# Editing a minibinder against an acyl dehydratase

The target is an acyl dehydratase from Bacteroidota.

Target sequence: MTTPTTIQAGEVFKHTFSFSQEQVNLFMQVSGDDNPLHWDTEFASKTMFKKPIIHGFLGGSIFSKILGTIFPGAGSIYLRQEMKFLRPMFVDTVYEAVVTVKEIDTQKHKGILQTQVVDKTTGKMTIDGTAEILNEQRF

Starting binder: GPSPKNLGVIKKLAKVAEDVAEDFKEEGEETPFNYLEDLLEELRADPDSIAVLRALVSFGEVLAQAEDDPDLIKKLKKIAKLAEKAVKNQ

The two are predicted to dock like this:
């Protein structure tokens, strides 16, 4: 079949998602991060967040799904990720990941991508960051 | 509306919180203080909310420990103190 089209600087990819408490619980098991902030309603009610929050890295893991399986997709190798956690994220809430291609080095097959998450209802940003990705076919 | 005992406290709390929130907007930087705007919106919608007031106590206390700017630390501690006073006056 044909070779995938090369990605251009300025391209934007968007992905809608939500996490359930069950998925948070699975992440606690896999990561070992069972901080009560993520599951204990009484504990979380006494914090600035007022209820349990999603792990920052679970929220950020959506970029691994997107970059590794969708855009750029298969063959992507993750080199670097920087993230700022700007607002809490909650279960059963609809978010949108926004990936913007900032720079491409076609000789190294490397892309620099802005990686953001916004609450789809309020438009308020929860994560802002940058990824560096190698992809032989797409960059 | 807030009780007569809390009217002044809530007004002062909102003013200090607004000042902190505006400082971050002027810097044009996305920061964890973006969440303060959310808490302020909730306070305006329900000035008697114990949950929101306690969240503001926690916000002020936690973020004051993380900051280096003495003026910002002072404002954050004031947010916590005013919010705690408002809770106690309920």
């Amino acid at each position: 079949m044909t070779t995938p089209t090369t990605i251009q600087a300025g391209e934007v990819f968007k992905h809608t998602f939500s996490f359930s408490q069950e998925q948070v619980n699975l992440f606690m098991q896999v990561s070992g991060d069972d901080n009560p902030l993520h599951w204990d309603t009484e504990f979380a009610s006494k914090t600035m967040f007022k209820k349990p929050i999603i792990h920052g890295f679970l929220g950020g893991s959506i970029f691994s799904k997107i970059l590794g399986t969708i855009f750029p997709g298969a063959g992507s190798i993750y080199l670097r990720q920087e993230m700022k956690f700007l607002r809490p994220m909650f279960v059963d809430t609809v978010y949108e990941a926004v990936v913007t291609v900032k720079e491409i080095d076609t000789q190294k097959h490397k892309g620099i991508l802005q990686t953001q998450v916004v609450d789809k209802t309020t438009g308020k940003m929860t994560i802002d960051g940058t990824a560096e990705i190698l992809n032989e076919q797409r960059f | 509306g807030p009780s007569p005992k809390n009217l002044g406290v809530i007004k002062k709390l909102a003013k200090v919180a607004e000042d902190v929130a505006e400082d971050f907007k002027e810097e044009g930087e996305e920061t964890p203080f973006n969440y303060l705007e959310d808490l302020l919106e909730e306070l305006r919608a329900d000035p008697d909310s114990i949950a929101v007031l306690r969240a503001l106590v926690s916000f002020g206390e936690v973020l004051a420990q993380a900051e280096d700017d003495p003026d910002l630390i002072k404002k954050l501690k004031k947010i916590a103190k005013l919010a705690e006073k408002a809770v106690k006056n309920q």

None of these binders has been made or assayed, so every structure and binding effect described here is a prediction.

Variant 1. The binder edits Glu22→Lys + Lys85→Glu reverse charges in helices 1 and 4, where neither residue makes steady contact with the target. Predicted affinity is essentially unchanged, and the starting design remains the running best. The replacements also lie clear of the target, which probably explains the indifference.

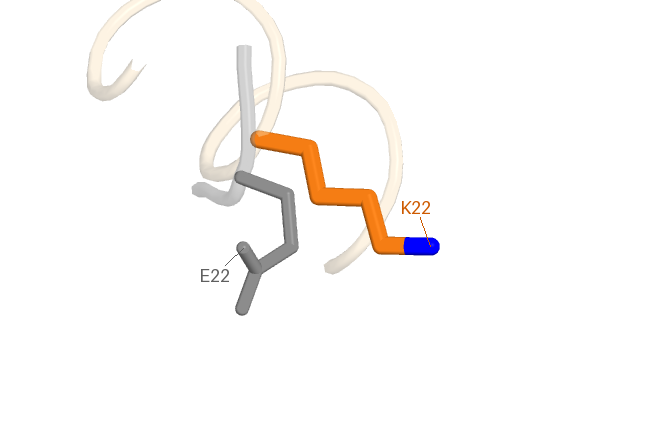
Glu22→Lys has no target residue near enough to draw; close-ups show the old side chain in gray, the new one in orange and target residues in blue. In every panel, a dashed line is a polar contact in that particular model; the text follows the consensus of the predictions, so the two can differ.

Variant 2. Glu42→Lys + Ala51→Leu alters two neighbors of the target's Lys50: Glu42 in helix 2 forms a salt bridge with it, and Ala51 in helix 3 grazes it. The variant is predicted to bind far worse, and no reliable complex emerges. Placing lysine opposite lysine probably turns attraction into repulsion, although the bulkier leucine may also interfere.

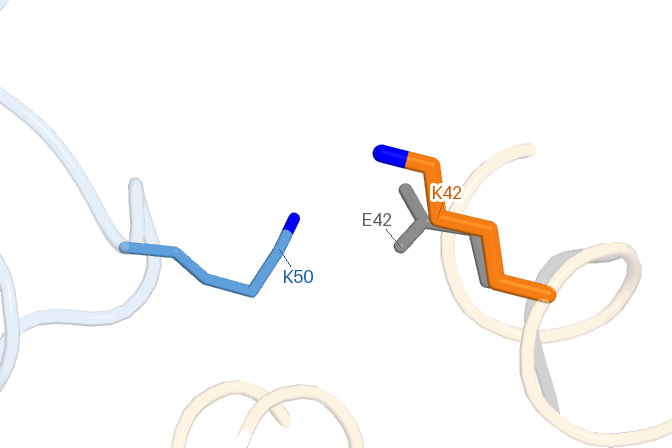
Glu42→Lys is overlaid on the earlier pose, beside target Lys50.

Variant 3. In Glu29→Arg + Glu37→Lys, the first edit replaces a loop residue salt-bridged to target Lys84, and the second a helix 2 residue that skims target Arg87. Predicted affinity falls sharply, leaving the binder's placement uncertain. Both edits bring positive charge toward basic residues, a plausible shared cause.

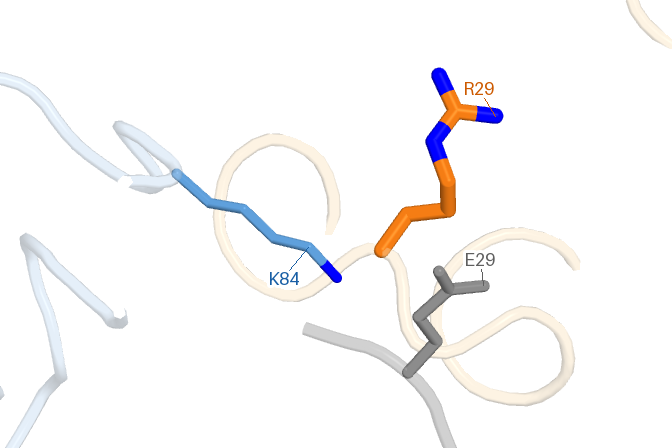
Glu29→Arg is overlaid on the earlier pose, beside target Lys84.

Variant 4. Glu37→Phe + Glu41→Val puts hydrophobic side chains on helix 2, where Glu37 lightly contacts target Arg87 and Glu41 pairs with target Lys124. This design underperforms badly in silico and has no dependable binding geometry. Neither replacement can form a salt bridge, so the loss of negative charge may be responsible.

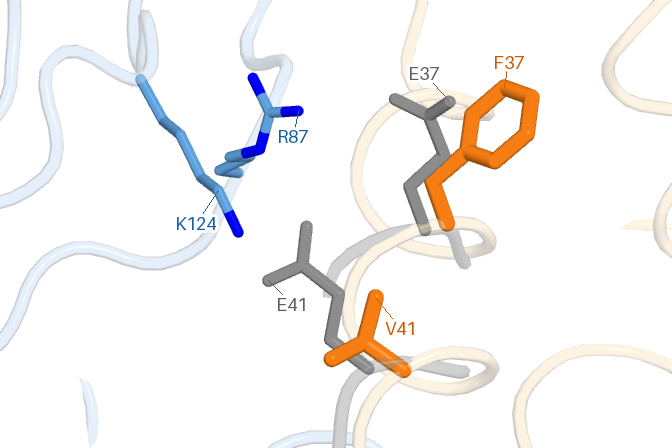
Glu37→Phe + Glu41→Val is shown with target Arg87 and Lys124.

Variant 5. Pro32→Val + Glu42→Asp changes a helix 2 proline that brushes target Phe85 and Leu86, along with the salt-bridge partner of target Lys50. Predicted affinity falls steeply, and no clear pose is found. Aspartate keeps the charge but may be too short to reach the lysine. Alternatively, proline may be needed to shape the beginning of the helix.

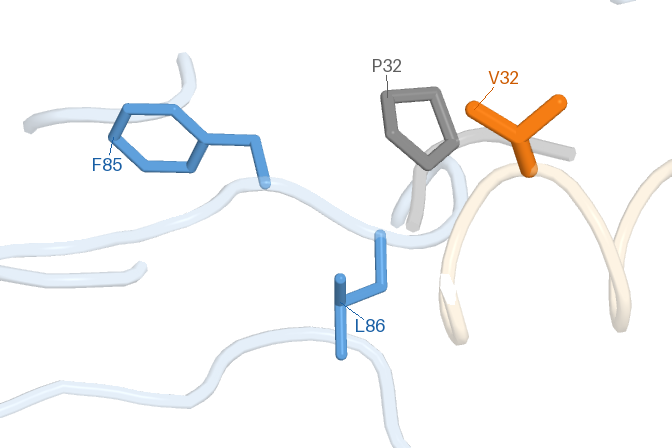
Pro32→Val is overlaid on the earlier pose, near target Phe85 and Leu86.

Variant 6. The edits are Tyr35→Ile + Asp46→Ala. Tyr35 in helix 2 lies against target Met48, Phe49 and Pro88 and hydrogen-bonds to the Met48 backbone, while Asp46 sits in a binder loop without lasting target contact. The variant outperforms the start in silico and becomes the running best, so both edits are carried forward. Ile35 touches only Met48, and Ala46 stays off the interface. Nearby, the binder's Thr31 and Asn34 gain hydrogen bonds to the backbones of target Phe85 and Leu86, respectively, and Glu30 takes over the salt bridge to target Lys84 from Glu29. Asn34 gives up its backbone hydrogen bond with target Arg87, and Asp38 loses its packing against target Lys124 but keeps the salt bridge. The smaller isoleucine may let helix 2 settle against the target's backbone, though neither edit is tried alone.

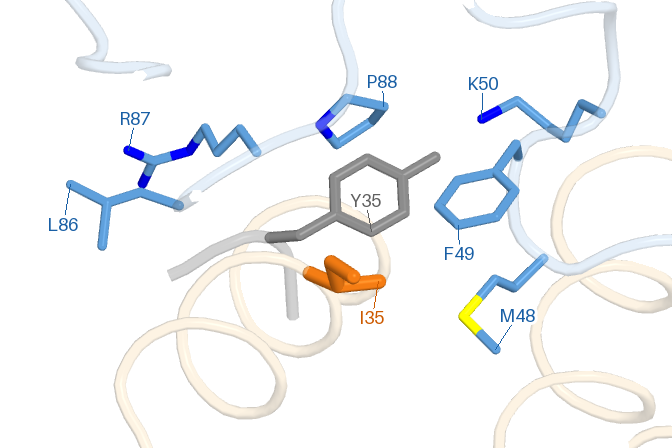
Tyr35→Ile is shown among target Met48, Phe49, Lys50, Leu86, Arg87 and Pro88.

Variant 7. Asp38→Pro + Glu42→Arg replaces two acids on helix 2. Asp38 bridges target Arg87 and Lys124, and Glu42 pairs with target Lys50. Compared with variant 6, the design is predicted to bind much worse, with no trustworthy pose. Proline removes a charge and tends to distort a helix, while arginine would repel Lys50. Either could account for the result.

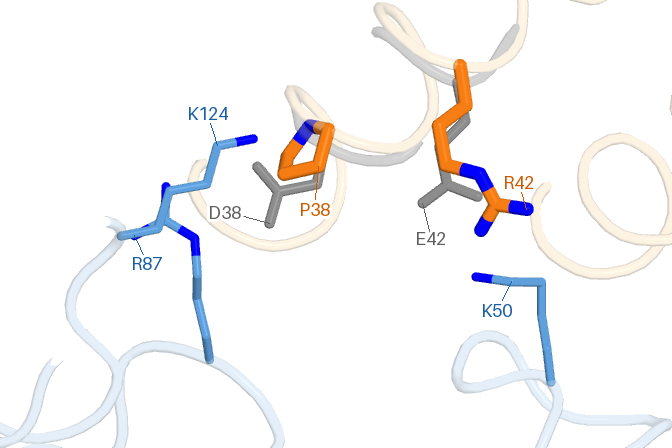
Asp38→Pro + Glu42→Arg is overlaid on the earlier pose, with target Lys50, Arg87 and Lys124.

Variant 8. Glu41→Arg + Val52→Ala edits the partner of target Lys124 and a helix 3 valine in marginal contact with target Lys50. Predicted affinity falls a long way. Arg41 now holds a positive charge close to Lys124, and Ala52 makes no steady contact. Repulsion is the likelier cause, and together with variant 4 the result suggests that position 41 needs an acid.

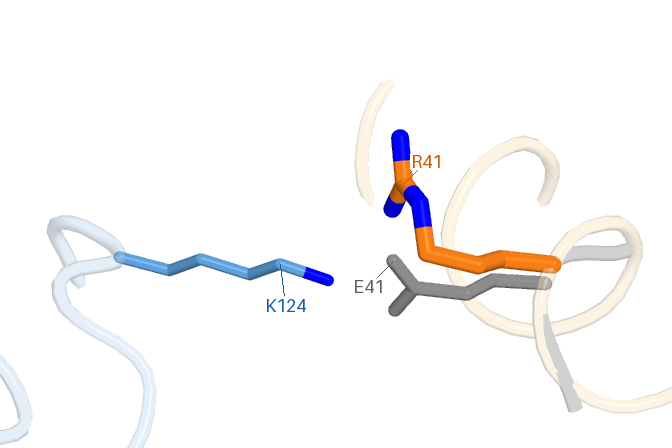
Glu41→Arg is shown beside target Lys124.

Variant 9. Asn34→Trp + Asp38→Tyr introduces aromatic rings on successive turns of helix 2. Asn34 hydrogen-bonds to the target's Leu86 backbone and to Arg87, which it also lies against, and Asp38 pairs with target Arg87 and Lys124. The variant underperforms heavily in silico, and its position on the target is unresolved. Large rings probably crowd a patch suited to short polar groups, and tyrosine cannot supply the missing charge.

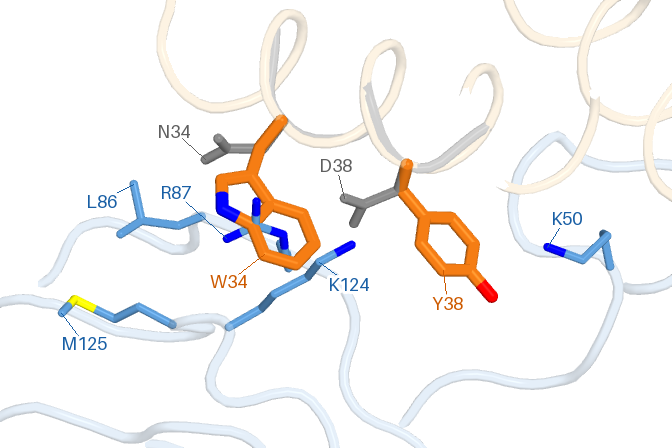
Asn34→Trp + Asp38→Tyr is overlaid on the earlier pose, with target Lys50, Leu86, Arg87, Lys124 and Met125.

Variant 10. Thr31→Asp + Ser58→Leu replaces two hydroxyl-bearing residues. Thr31 in helix 2 hydrogen-bonds to the backbone of target Phe85. Ser58 in helix 3 does the same with target Met48 and nestles against Thr47 and Met48. A large fall in predicted affinity follows. Asp31 only grazes target Phe85 and Leu86, and Leu58 rests on target Lys46 and Thr47. Both hydrogen bonds are gone, plausibly because neither new side chain normally donates one.

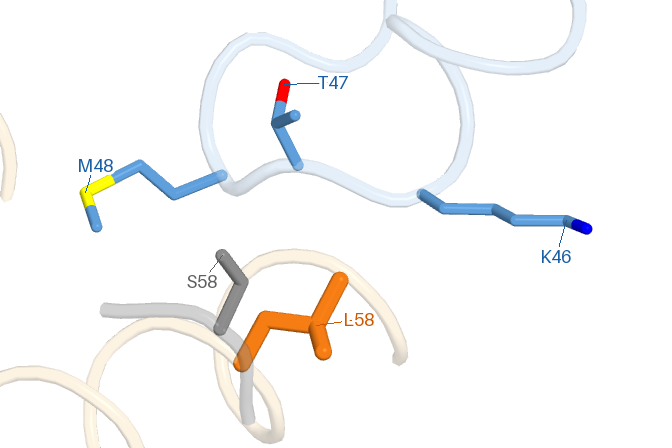
Ser58→Leu is shown with target Lys46, Thr47 and Met48.

Variant 11. Arg54→Ala + Phe59→Asn edits helix 3, where Arg54 has no persistent target contact and Phe59 presses against target Met48. The design is predicted to bind far worse and adopts no convincing pose. Position 59 is the stronger suspect, since a small polar amide offers methionine little of the nonpolar surface that a phenyl ring provides.

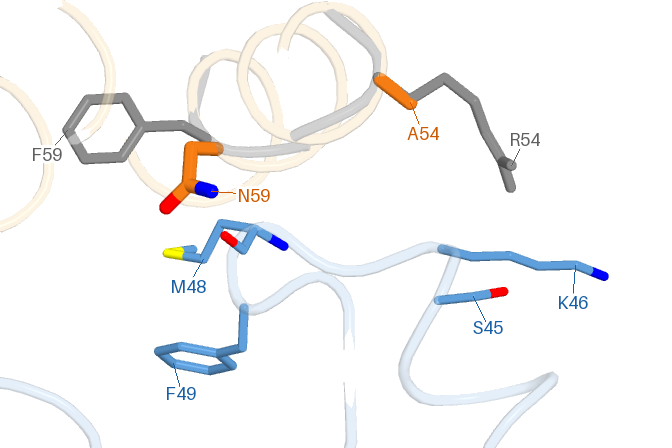
Arg54→Ala + Phe59→Asn is overlaid on the earlier pose, with target Ser45, Lys46, Met48 and Phe49.

Variant 12. Ala55→Ser + Phe59→Ser places hydroxyls on helix 3. Both original residues contact target Met48, and Ala55 also meets target Lys50. Predicted affinity falls greatly, and the modelled complex is unreliable. As in variant 11, the likely cost is a smaller, more polar surface around the methionine.

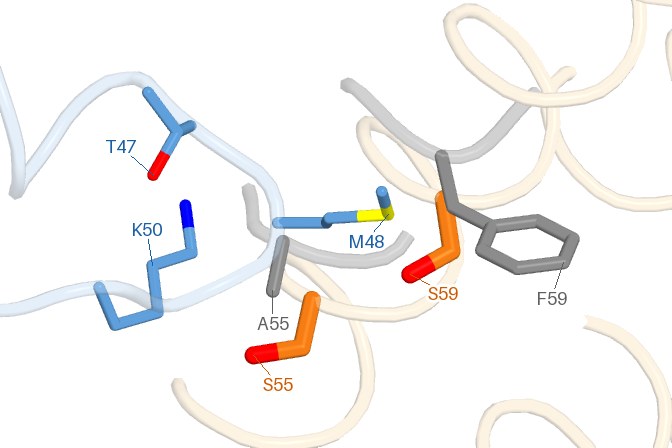
Ala55→Ser + Phe59→Ser is shown with target Thr47, Met48 and Lys50.

Variant 13. Ala55→Val + Ser58→Asn enlarges the alanine lying against target Met48 and Lys50 and the serine bonded to the Met48 backbone. The variant underperforms by a wide margin in silico. The binder shifts, leaving Val55 without steady contact and Asn58 just brushing Met48 and Lys50. Its Thr31 and Ile35 now meet target Phe49, and Pro32 meets Met48. However, Phe59 leaves Met48, Asn34 loses its hydrogen bond to target Arg87, and Glu42 parts from Lys50. The added bulk appears to push helix 3 out of a close fit.

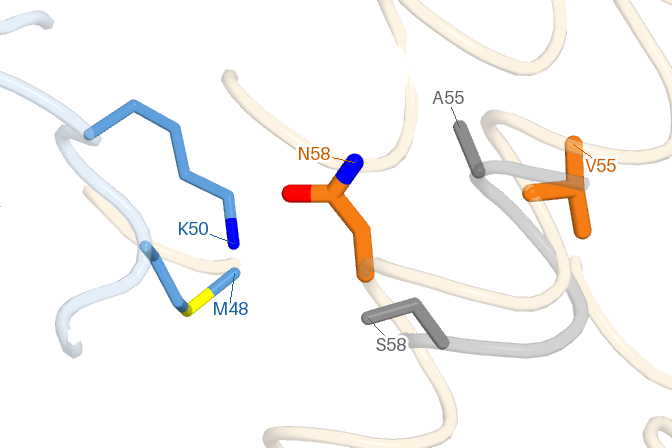
Ala55→Val + Ser58→Asn is shown with target Met48 and Lys50, the old binder overlaid on the new pose.

Variant 14. Asn34→Leu + Leu39→Phe changes the asparagine that hydrogen-bonds to target Leu86 and Arg87, and a helix 2 leucine at the fringe of target Met48 and Lys50. It is predicted to bind much worse. Leu34 touches Leu86 and Arg87 without hydrogen bonds, and Phe39 contacts Met48 while Ile35 ceases to. Thr31 gains packing against target Leu86, as does Asp38 against target Lys124. This extra packing seems a poor substitute for the amide's hydrogen bonds.

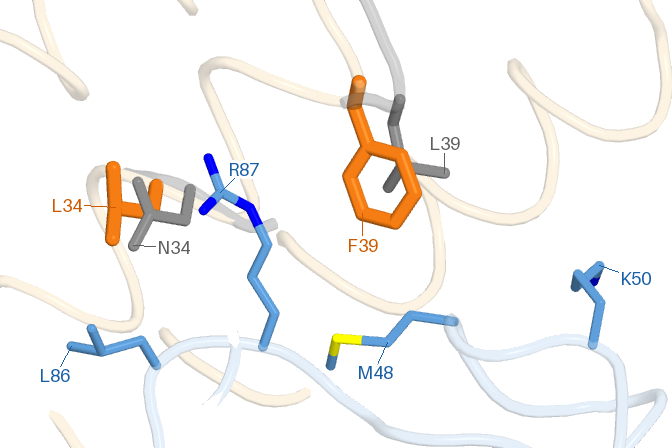
Asn34→Leu + Leu39→Phe is shown with target Met48, Lys50, Leu86 and Arg87.

Variant 15. Asp38→Gly + Ala55→Ile removes the side chain bridging target Arg87 and Lys124 and enlarges the one facing target Met48 and Lys50. Predicted affinity falls drastically, with no well-defined pose. Glycine sacrifices the salt bridges and may loosen helix 2, while isoleucine probably crowds position 55, as valine seems to.

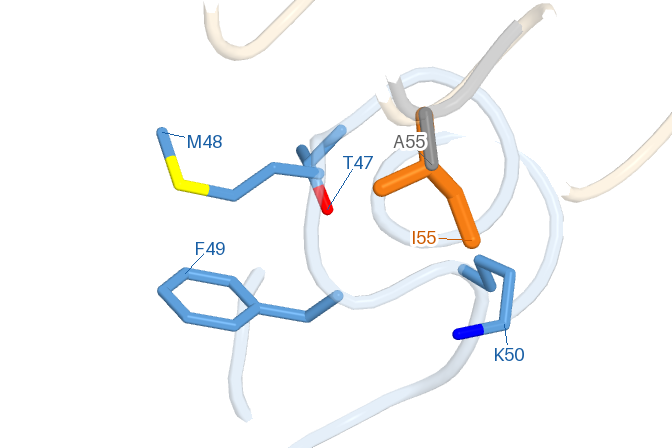
Ala55→Ile is overlaid on the earlier pose, with target Thr47, Met48, Phe49 and Lys50.

Variant 16. Glu30→Gln + Asn34→Gln makes two conservative changes in helix 2. Glu30 pairs with target Lys84 and lies against Leu86, and Asn34 hydrogen-bonds to the target's Leu86 backbone and Arg87. The variant is predicted to bind far worse. Gln30 still touches Leu86 but offers Lys84 only a neutral hydrogen bond. Gln34 keeps its contacts with Arg87 and loses the bond to Leu86. Charge at position 30, side-chain length at position 34, or both appear to matter.

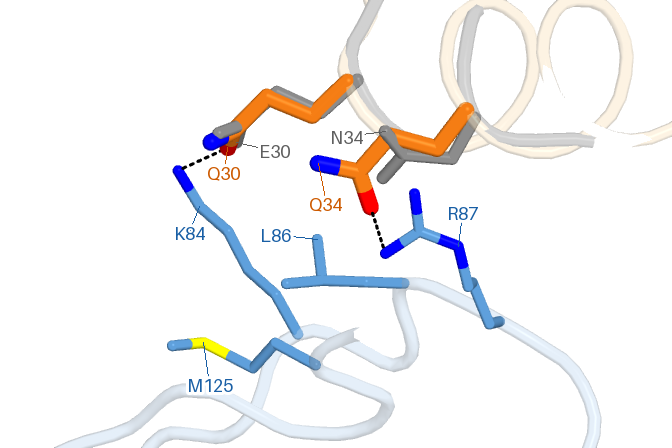
Glu30→Gln + Asn34→Gln is shown with target Lys84, Leu86, Arg87 and Met125.

Variant 17. Phe33→Ala + Ser49→Asn changes binder residues in helix 2 and the following loop, neither in steady contact with the target. Predicted affinity rises, and this becomes the running best. The new residues also stay off the interface, although Thr31 gains packing against target Leu86. A small adjustment of helix 2 is possible, but the contacts do not clearly explain the gain.

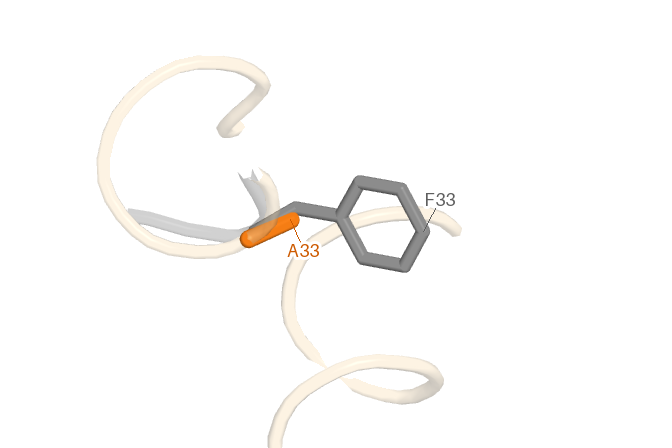
Phe33→Ala is shown with no target residue near enough to draw.

The best design overall is variant 17, carrying Phe33→Ala + Tyr35→Ile + Asp46→Ala + Ser49→Asn. It is predicted to bind far better than the start, and its interface is modelled with confidence.

Final binder: GPSPKNLGVIKKLAKVAEDVAEDFKEEGEETPANILEDLLEELRAAPDNIAVLRALVSFGEVLAQAEDDPDLIKKLKKIAKLAEKAVKNQ

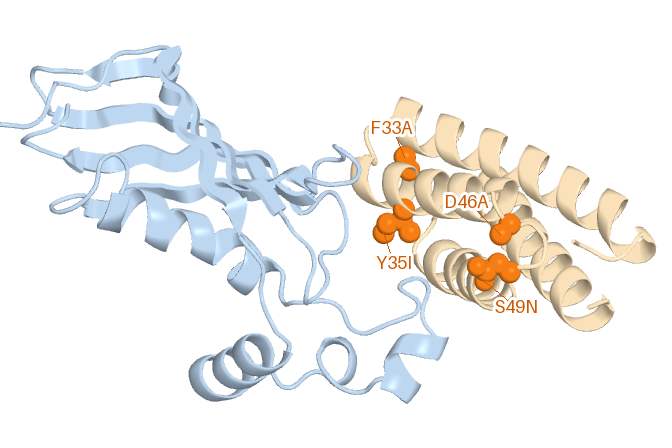
The final complex shows the target in pale blue, the binder in pale orange and side chains that differ from the start as orange spheres.

Because all edits come in pairs, the needs of individual positions remain inferences. The predictions favor a binder whose helix 2 presents acids to the target's basic residues: Glu30 to Lys84, Asp38 to Arg87 and Lys124, Glu41 to Lys124, and Glu42 to Lys50. They also favor short polar side chains that hydrogen-bond to the target's backbone, with Thr31 at Phe85, Asn34 at Leu86 and Ser58 at Met48. The target's Met48 is best served by a nonpolar cradle of binder Ile35, Ala55, Phe59, Val62 and Leu63, the last two never varied here.

The predictions argue against neutralizing or reversing those acids, replacing the short hydrogen-bonding residues with longer or hydrophobic ones, enlarging position 55, or making position 59 small and polar. They favor keeping this charged and polar framework intact while exploring the fit at position 35 and residues just outside the interface.